# A helical minibinder against a Planctomycetota response regulator domain

The target was a response regulatory domain-containing protein from Planctomycetota, possibly a single domain of it.

Target sequence: MSESLDSSYSATIPDCPDPVEQATILAIDDDPDISRTIELRFRQYNVEVLQAFHGMHGFALAAEKNPDVIITDLRMPQGEGDYVVECLKRNSQTSHIPIIVLTGRRDDHLRRRLRNLGIDEYLTKPVAFDDLREAVGRYVDLREKANDD

Starting binder: SEEEQEERDFERFFSELMGLVADYQRRKAETGSPARHEELFEEFLRSFPRLFARFQREKAARRAQ

Structure prediction before any mutation:
């Protein structure tokens, strides 16, 4: 009597000979200095940073490029930021993408809305880069680039 | 209530936004031209401000009542 139910269903393991997988970060902020600072600070890591300067641009880039994580400011012209986050989470094509919200506001109603939409990562400005890096690092593998590449 | 009306306004806005996304994706799939894809993406980007402005006007009109 044998019970070998080894369903070695296995293993179309792709044998990629050592790809350096480059994660993509989407930064959405209407202040180009903030967006550029984020890009520059993450440049030391093996990541690509896409920059969007308003919520609709960010939504479109998220749908088009499918980034691994989104960093977004909620304070954008005409109140657009709040709605962009909700749209990203309701759109099945982007709802899986982690969102880190940067905000200068204490707004219990907004925090409750974001939590109900599944946003667990929000940081109050001013944000130390180490805190932002740690938050991003929960979702992507932040590997430092080789020297002077 | 005002909360219920705001949710209905957002649901209508979101439904229309997803219509724009679907239209863009369909038109992009109908052509393989990179230049045409860029035109379609720019057209898509221009559609959002018009839709969002209408949504905001409708909210403002209700608050004036």
């Amino acid at each position: 009597m044998s019970e070998s139910l080894d369903s070695s269903y296995s293993a179309t393991i792709p044998d990629c000979p050592d790809p350096v997988e480059q994660a993509t970060i989407l930064a959405i902020d209407d202040d180009p200095d903030i967006s550029r600072t984020i890009e520059l600070r993450f440049r030391q890591y093996n990541v690509e940073v896409l920059q969007a300067f308003h919520g609709m641009h960010g939504f479109a880039l998220a749908a088009e490029k499918n980034p691994d994580v989104i960093i977004t400011d909620l304070r954008m012209p005409q109140g657009e930021g709040d709605y962009v986050v909700e749209c990203l989470k309701r759109n099945s094509q982007t709802s899986h993408i982690p969102i880190i919200v940067l905000t200068g506001r204490r707004d219990d109603h907004l925090r409750r809305r974001l939590r109900n939409l599944g946003i667990d990562e929000y940081l109050t400005k001013p944000v130390a880069f180490d805190d932002l890096r740690e938050a991003v690092g929960r979702y992507v593998d932040l590997r430092e680039k080789a020297n002077d590449d | 209530s005002e909360e219920e009306q705001e949710e209905r306004d957002f649901e209508r806005f979101f439904s229309e936004l997803m219509g724009l996304v679907a239209d863009y994706q369909r038109r992009k799939a109908e052509t393989g031209s990179p230049a045409r894809h860029e035109e379609l993406f720019e057209e898509f980007l221009r559609s959002f401000p018009r839709l969002f402005a209408r949504f905001q006007r409708e909210k403002a009109a209700r608050r004036a009542q």

The 65-residue binder laid two helices against a mostly helical surface. Its first helix set F10, F14, L17 and V21 along target Y83, C87, R90 and F59. Its second set F41, F44, F48 and F52 along target A60, M56, E80 and Y83. All complexes described here were modeled, and the binding outcomes are predictions drawn from them, not measurements.

## Trial 1: F52→Y

The edit added a hydroxyl to F52, which lay on the second helix against target Q78, E80 and Y83. The predicted effect was negative. No reliable pose emerged, perhaps because the hydroxyl lacked room or a partner.

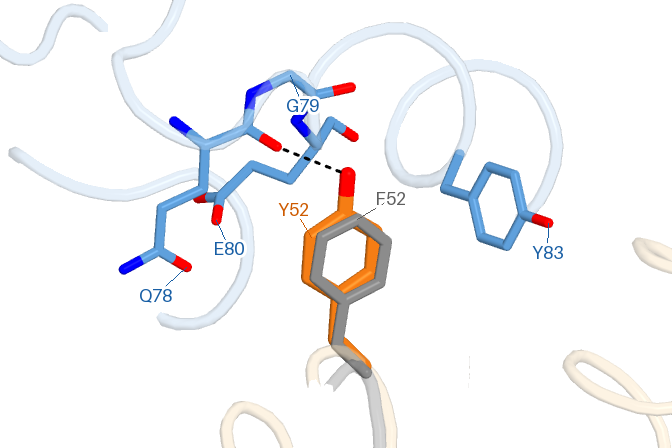
F52→Y is shown with the old side chain in gray, the new one in orange, and target Q78, G79, E80 and Y83 in blue. The close-ups each come from a single predicted structure, whose polar contacts are dashed; a bond that most other predictions lack is treated as absent in the text.

## Trial 2: F48→R

Arginine replaced F48, a second-helix contact with target M56 and E80. The variant underperformed badly in silico and could not be placed with confidence. Burying a charge beside methionine probably cost more than the nearby glutamate could repay.

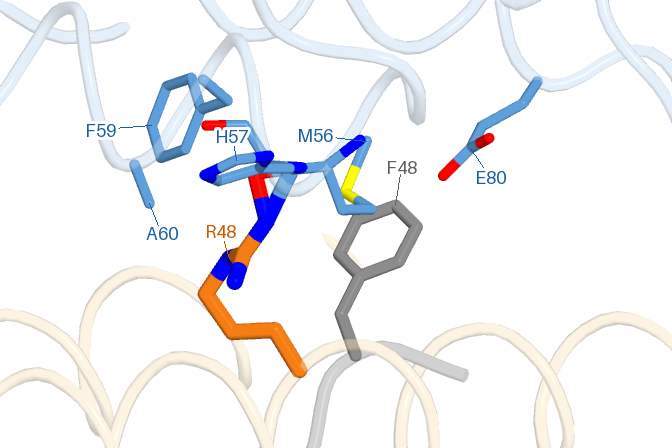
F48→R is shown beside target M56, F59, A60 and E80.

## Trial 3: F14→W

On the first helix, F14 touched target C87, R90 and N91. Enlarging it to tryptophan had a negative predicted effect and left the pose uncertain. The indole may have been too bulky for this space.

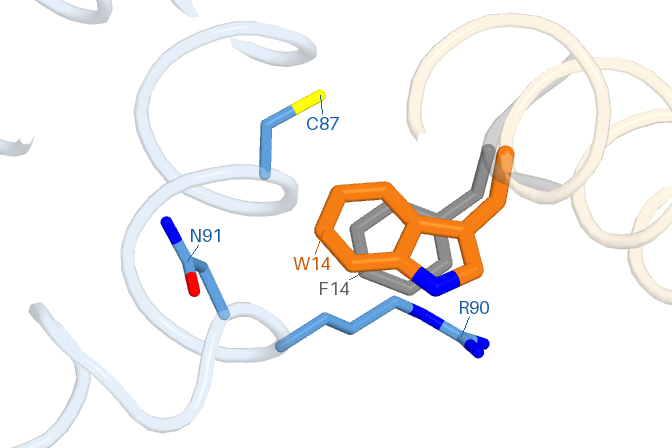
F14→W appears with target C87, R90 and N91.

## Trial 4: F10→H/L17→K

Both edits fell on the first helix, where F10 met target Y83, E86, C87 and R90, and L17 met target M56, F59 and C87. The pair underperformed by a wide margin in silico, without a dependable pose. Both made hydrophobic contacts more polar, but this trial could not separate their effects.

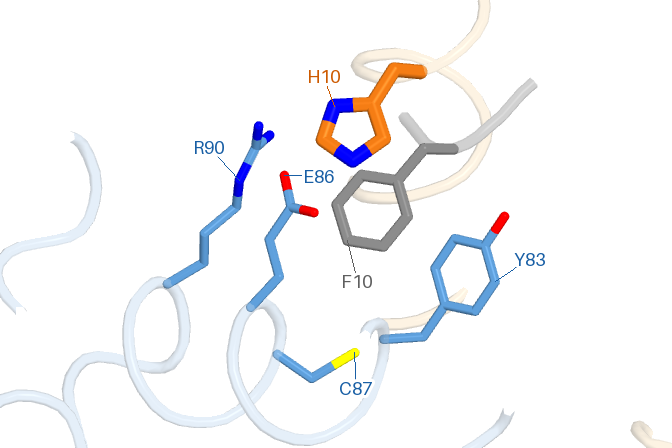
F10→H is overlaid on the parent's pose beside target Y83, E86, C87 and R90.

## Trial 5: F52→K

Lysine took the place of the ring facing target Q78, E80 and Y83. The predicted effect was strongly negative, and the placement was unreliable. Any attraction to target E80 apparently could not replace aromatic packing.

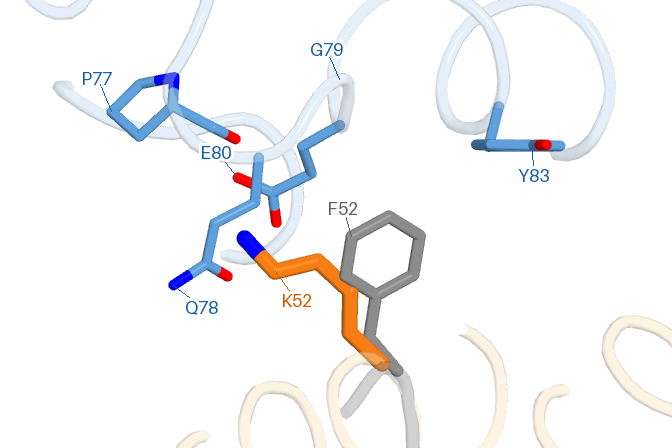
F52→K is overlaid on the parent's pose near target Q78, E80 and Y83.

## Trial 6: F10→H

Histidine was now tried alone at the contact with target Y83, E86, C87 and R90. It underperformed severely in silico, leaving no trustworthy pose. A smaller, polar ring thus seemed sufficient to explain trial 4, and the effect of L17→K remained unknown.

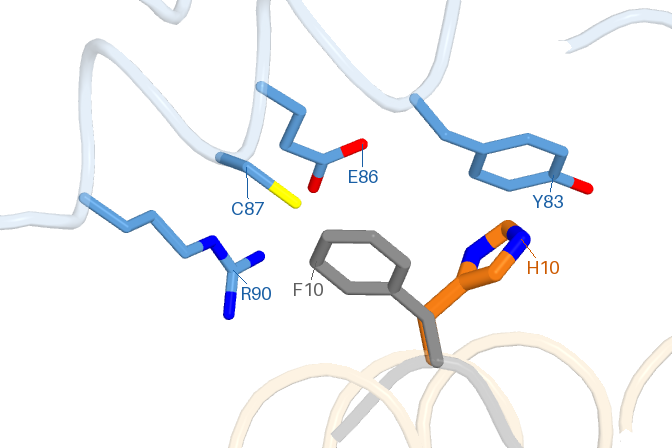
F10→H is superimposed on the parent's pose with target Y83, E86, C87 and R90.

## Trial 7: F52→M

Methionine offered a flexible, nonpolar chain where F52 met target Q78, E80 and Y83. The predicted effect was sharply negative. The pose was again uncertain, suggesting that the ring's shape mattered as well as its hydrophobicity.

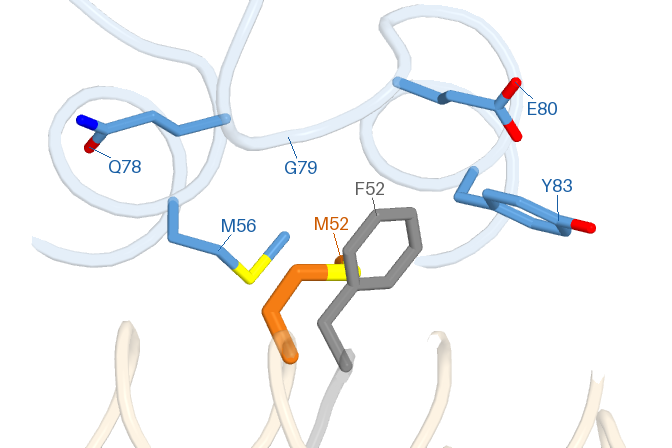
F52→M is drawn with target M56, Q78, E80 and Y83.

## Trial 8: V21→L

V21, on the first helix against target F59, was lengthened to leucine. The variant outperformed the starting design in silico and became the parent sequence. L21 reached target A63 and binder F41 gained target L61, although binder E11 lost its salt bridge to target R90. The longer side chain probably filled space that valine had left open.

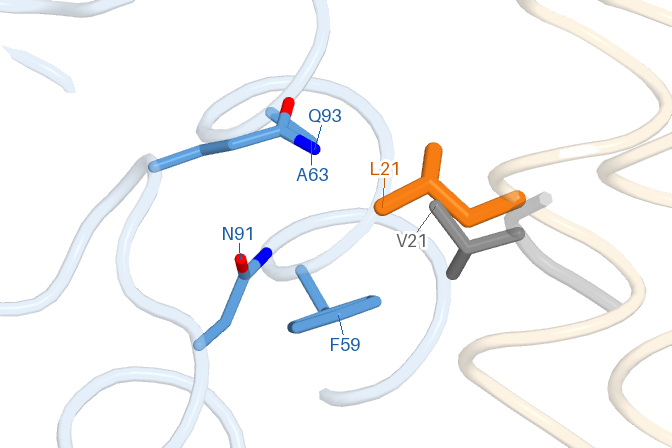
V21→L is shown among target F59, A63, N91 and Q93.

## Trial 9: F10→L

Leucine replaced the ring lying across target Y83, E86, C87 and R90. A large negative effect was predicted, with no reliable placement. Taken with the histidine result, this suggested a need for a broad, nonpolar aromatic face.

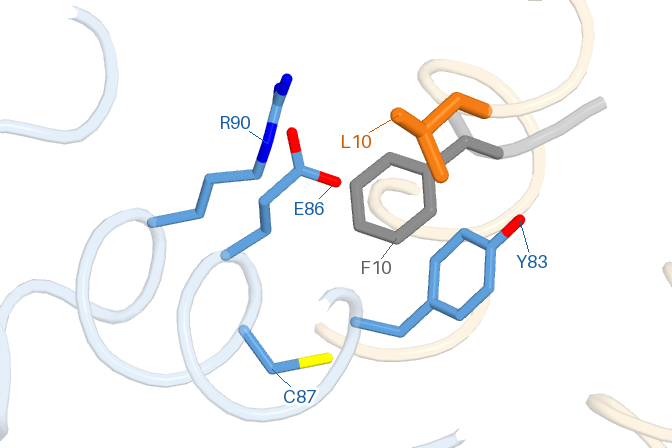
F10→L appears beside target Y83, E86, C87 and R90.

## Trial 10: P49→E

P49, within the second helix and touching target M56, became glutamate. The predicted effect was positive, and the edit joined the parent sequence. E49 kept that contact, while binder F13, M18 and L45 picked up contacts with target C87, F59 and M56, respectively. Proline cannot donate a backbone hydrogen bond, so replacing it may have made the helix more regular and helped the binder settle.

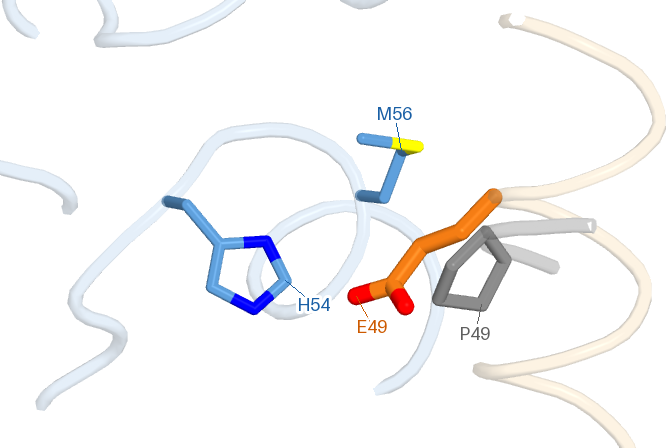
P49→E is drawn with target H54 and M56.

## Trial 11: E49→Q/F52→M

These edits neutralized E49, beside target M56, and removed the ring that now touched target M56, Q78, E80 and Y83. Together they underperformed in silico. Q49 still met target M56, and M52 kept all of its position's partners except target Q78. Trial 7 made the lost ring a plausible cause, although the lost charge may also have contributed.

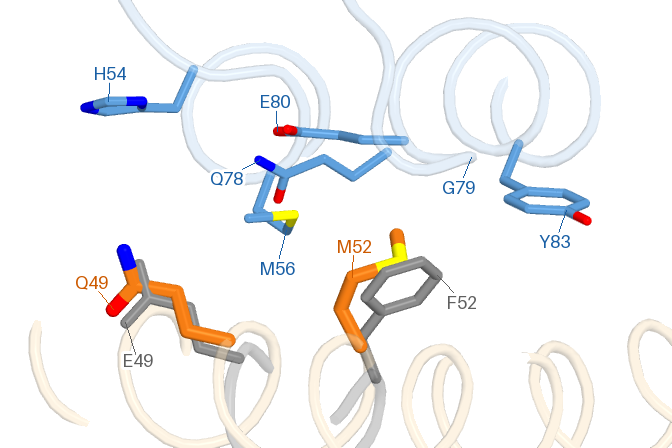
E49→Q/F52→M is shown near target H54, M56, Q78, E80 and Y83.

## Trial 12: E7→R

The edit reversed the charge of first-helix E7, which formed a salt bridge with target R90 and lay close to target E86. The predicted effect was neutral, and the parent sequence was retained. R7 sat near the like charge of target R90, and binder F10, F14 and M18 lost contact with target R90, N91 and F59, respectively. With both charges nearby on the target, either residue probably faced some repulsion.

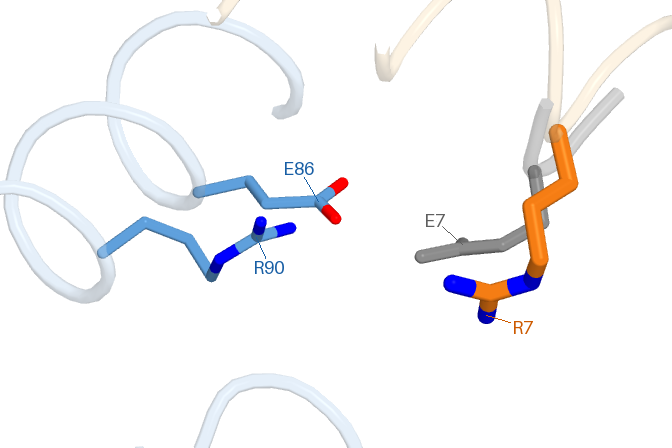
E7→R appears with target E86 and R90.

## Trial 13: E49→N

E49, against target M56, became the shorter, uncharged asparagine. This variant underperformed in silico. The contact persisted and so did not explain the result. Asparagine, like proline, suits helices less well than glutamate, which offered one possible reason.

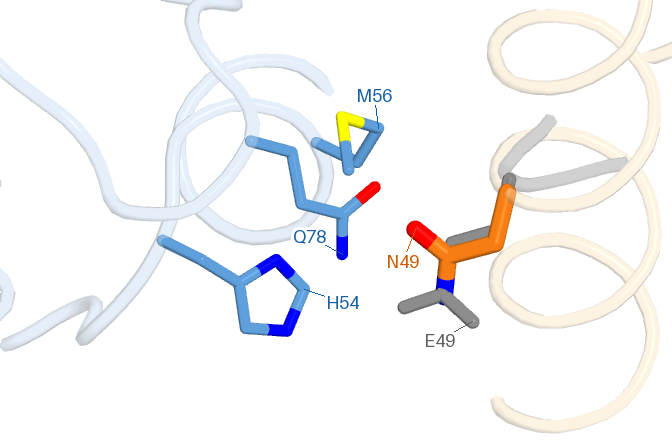
E49→N is shown beside target H54, M56 and Q78.

## Trial 14: F14→R/F41→L

A ring was replaced on each helix: F14 had touched target C87, R90 and N91, and F41 had touched target H57, A60 and L61. The predicted effect was heavily negative, and no dependable pose was found. Repulsion from target R90, reduced packing at binder position 41, or both could have been responsible.

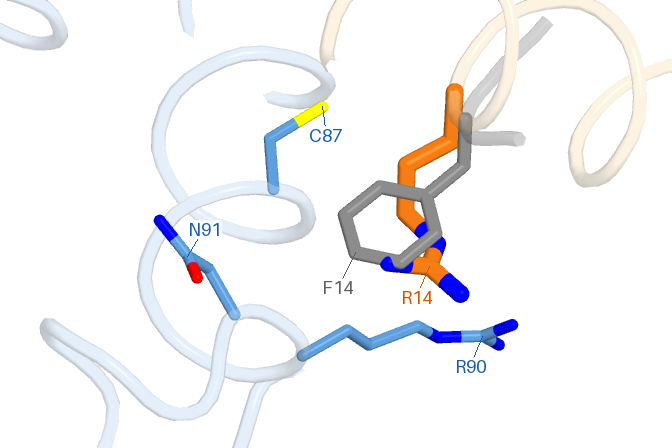
F14→R is drawn with target C87, R90 and N91.

## Trial 15: L17→Y

Tyrosine replaced L17, which rested against target F59 and C87. The variant underperformed greatly in silico, and its placement was uncertain. A long, rigid side chain with a polar tip probably crowded this nonpolar site.

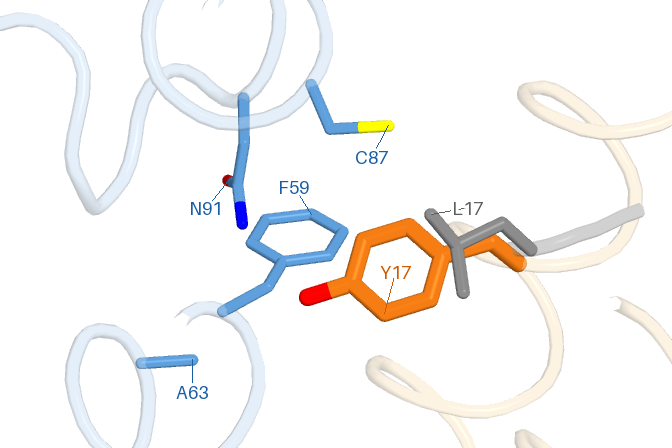
L17→Y appears among target F59, A63, C87 and N91.

## Trial 16: F52→D

Aspartate replaced the ring contacting target M56, Q78, E80 and Y83. The predicted effect was strongly negative. D52 still touched target M56 and Y83 and hydrogen-bonded to the latter, but it brought its charge close to target E80. Binder E7 lost its salt bridge, and binder F13 and L45 lost packing contacts. Repulsion and the missing ring likely outweighed the new hydrogen bond.

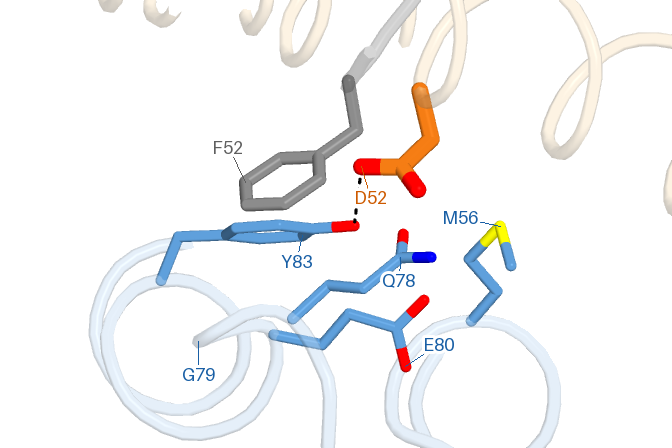
F52→D is shown with target M56, Q78, E80 and Y83.

## Trial 17: E11→D/F48→L

Both edits reduced side-chain size: first-helix E11 only grazed target R90, while second-helix F48 lay against target M56 and F59. The pair outperformed the parent sequence by a wide margin in silico and was carried forward.

D11 formed a salt bridge with target R90 as binder E7 gave up its own, and L48 met target M56 and A60. Binder F13 gained target M56, F41 gained target E64, and E49 hydrogen-bonded to target H54. Binder L17 and M18 lost contact with target C87 and F59, respectively. Leucine may have let the helices seat better, and aspartate may have placed its charge better, but neither edit was tried alone.

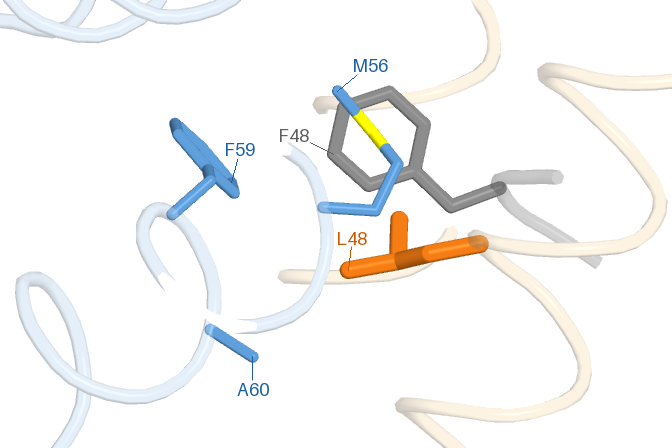
F48→L is drawn beside target M56, F59 and A60.

## The design carrying E11→D/V21→L/F48→L/P49→E

The best design overall came from trial 17 and far outperformed the starting binder in silico, with a confidently modeled interface.

Final binder: SEEEQEERDFDRFFSELMGLLADYQRRKAETGSPARHEELFEEFLRSLERLFARFQREKAARRAQ

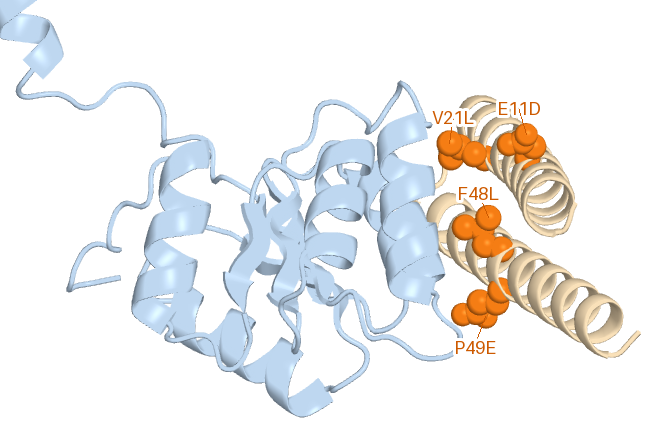
The final complex is shown with the target in pale blue, the binder in pale orange and the edited side chains as orange spheres.

## What the target wants from a binder

The predictions favored a hydrophobic face spanning both helices. Phenylalanine was preferred at binder positions 10 and 14, against target C87 and R90, and at 52, against target M56, E80 and Y83. Leucine suited positions 17 and 21 near target F59. Leucine at 48 was favored together with aspartate at 11, which paired with target R90. At 49, helix-compatible glutamate was preferred to proline or asparagine. Binder Y24, Q25, K28, Q56 and K59 supplied polar contacts, although their importance was never tested.

The predictions argued against putting charges into the hydrophobic face, enlarging positions 14 and 17, and exchanging phenylalanine at 10 or 52 even for the similar residues tried.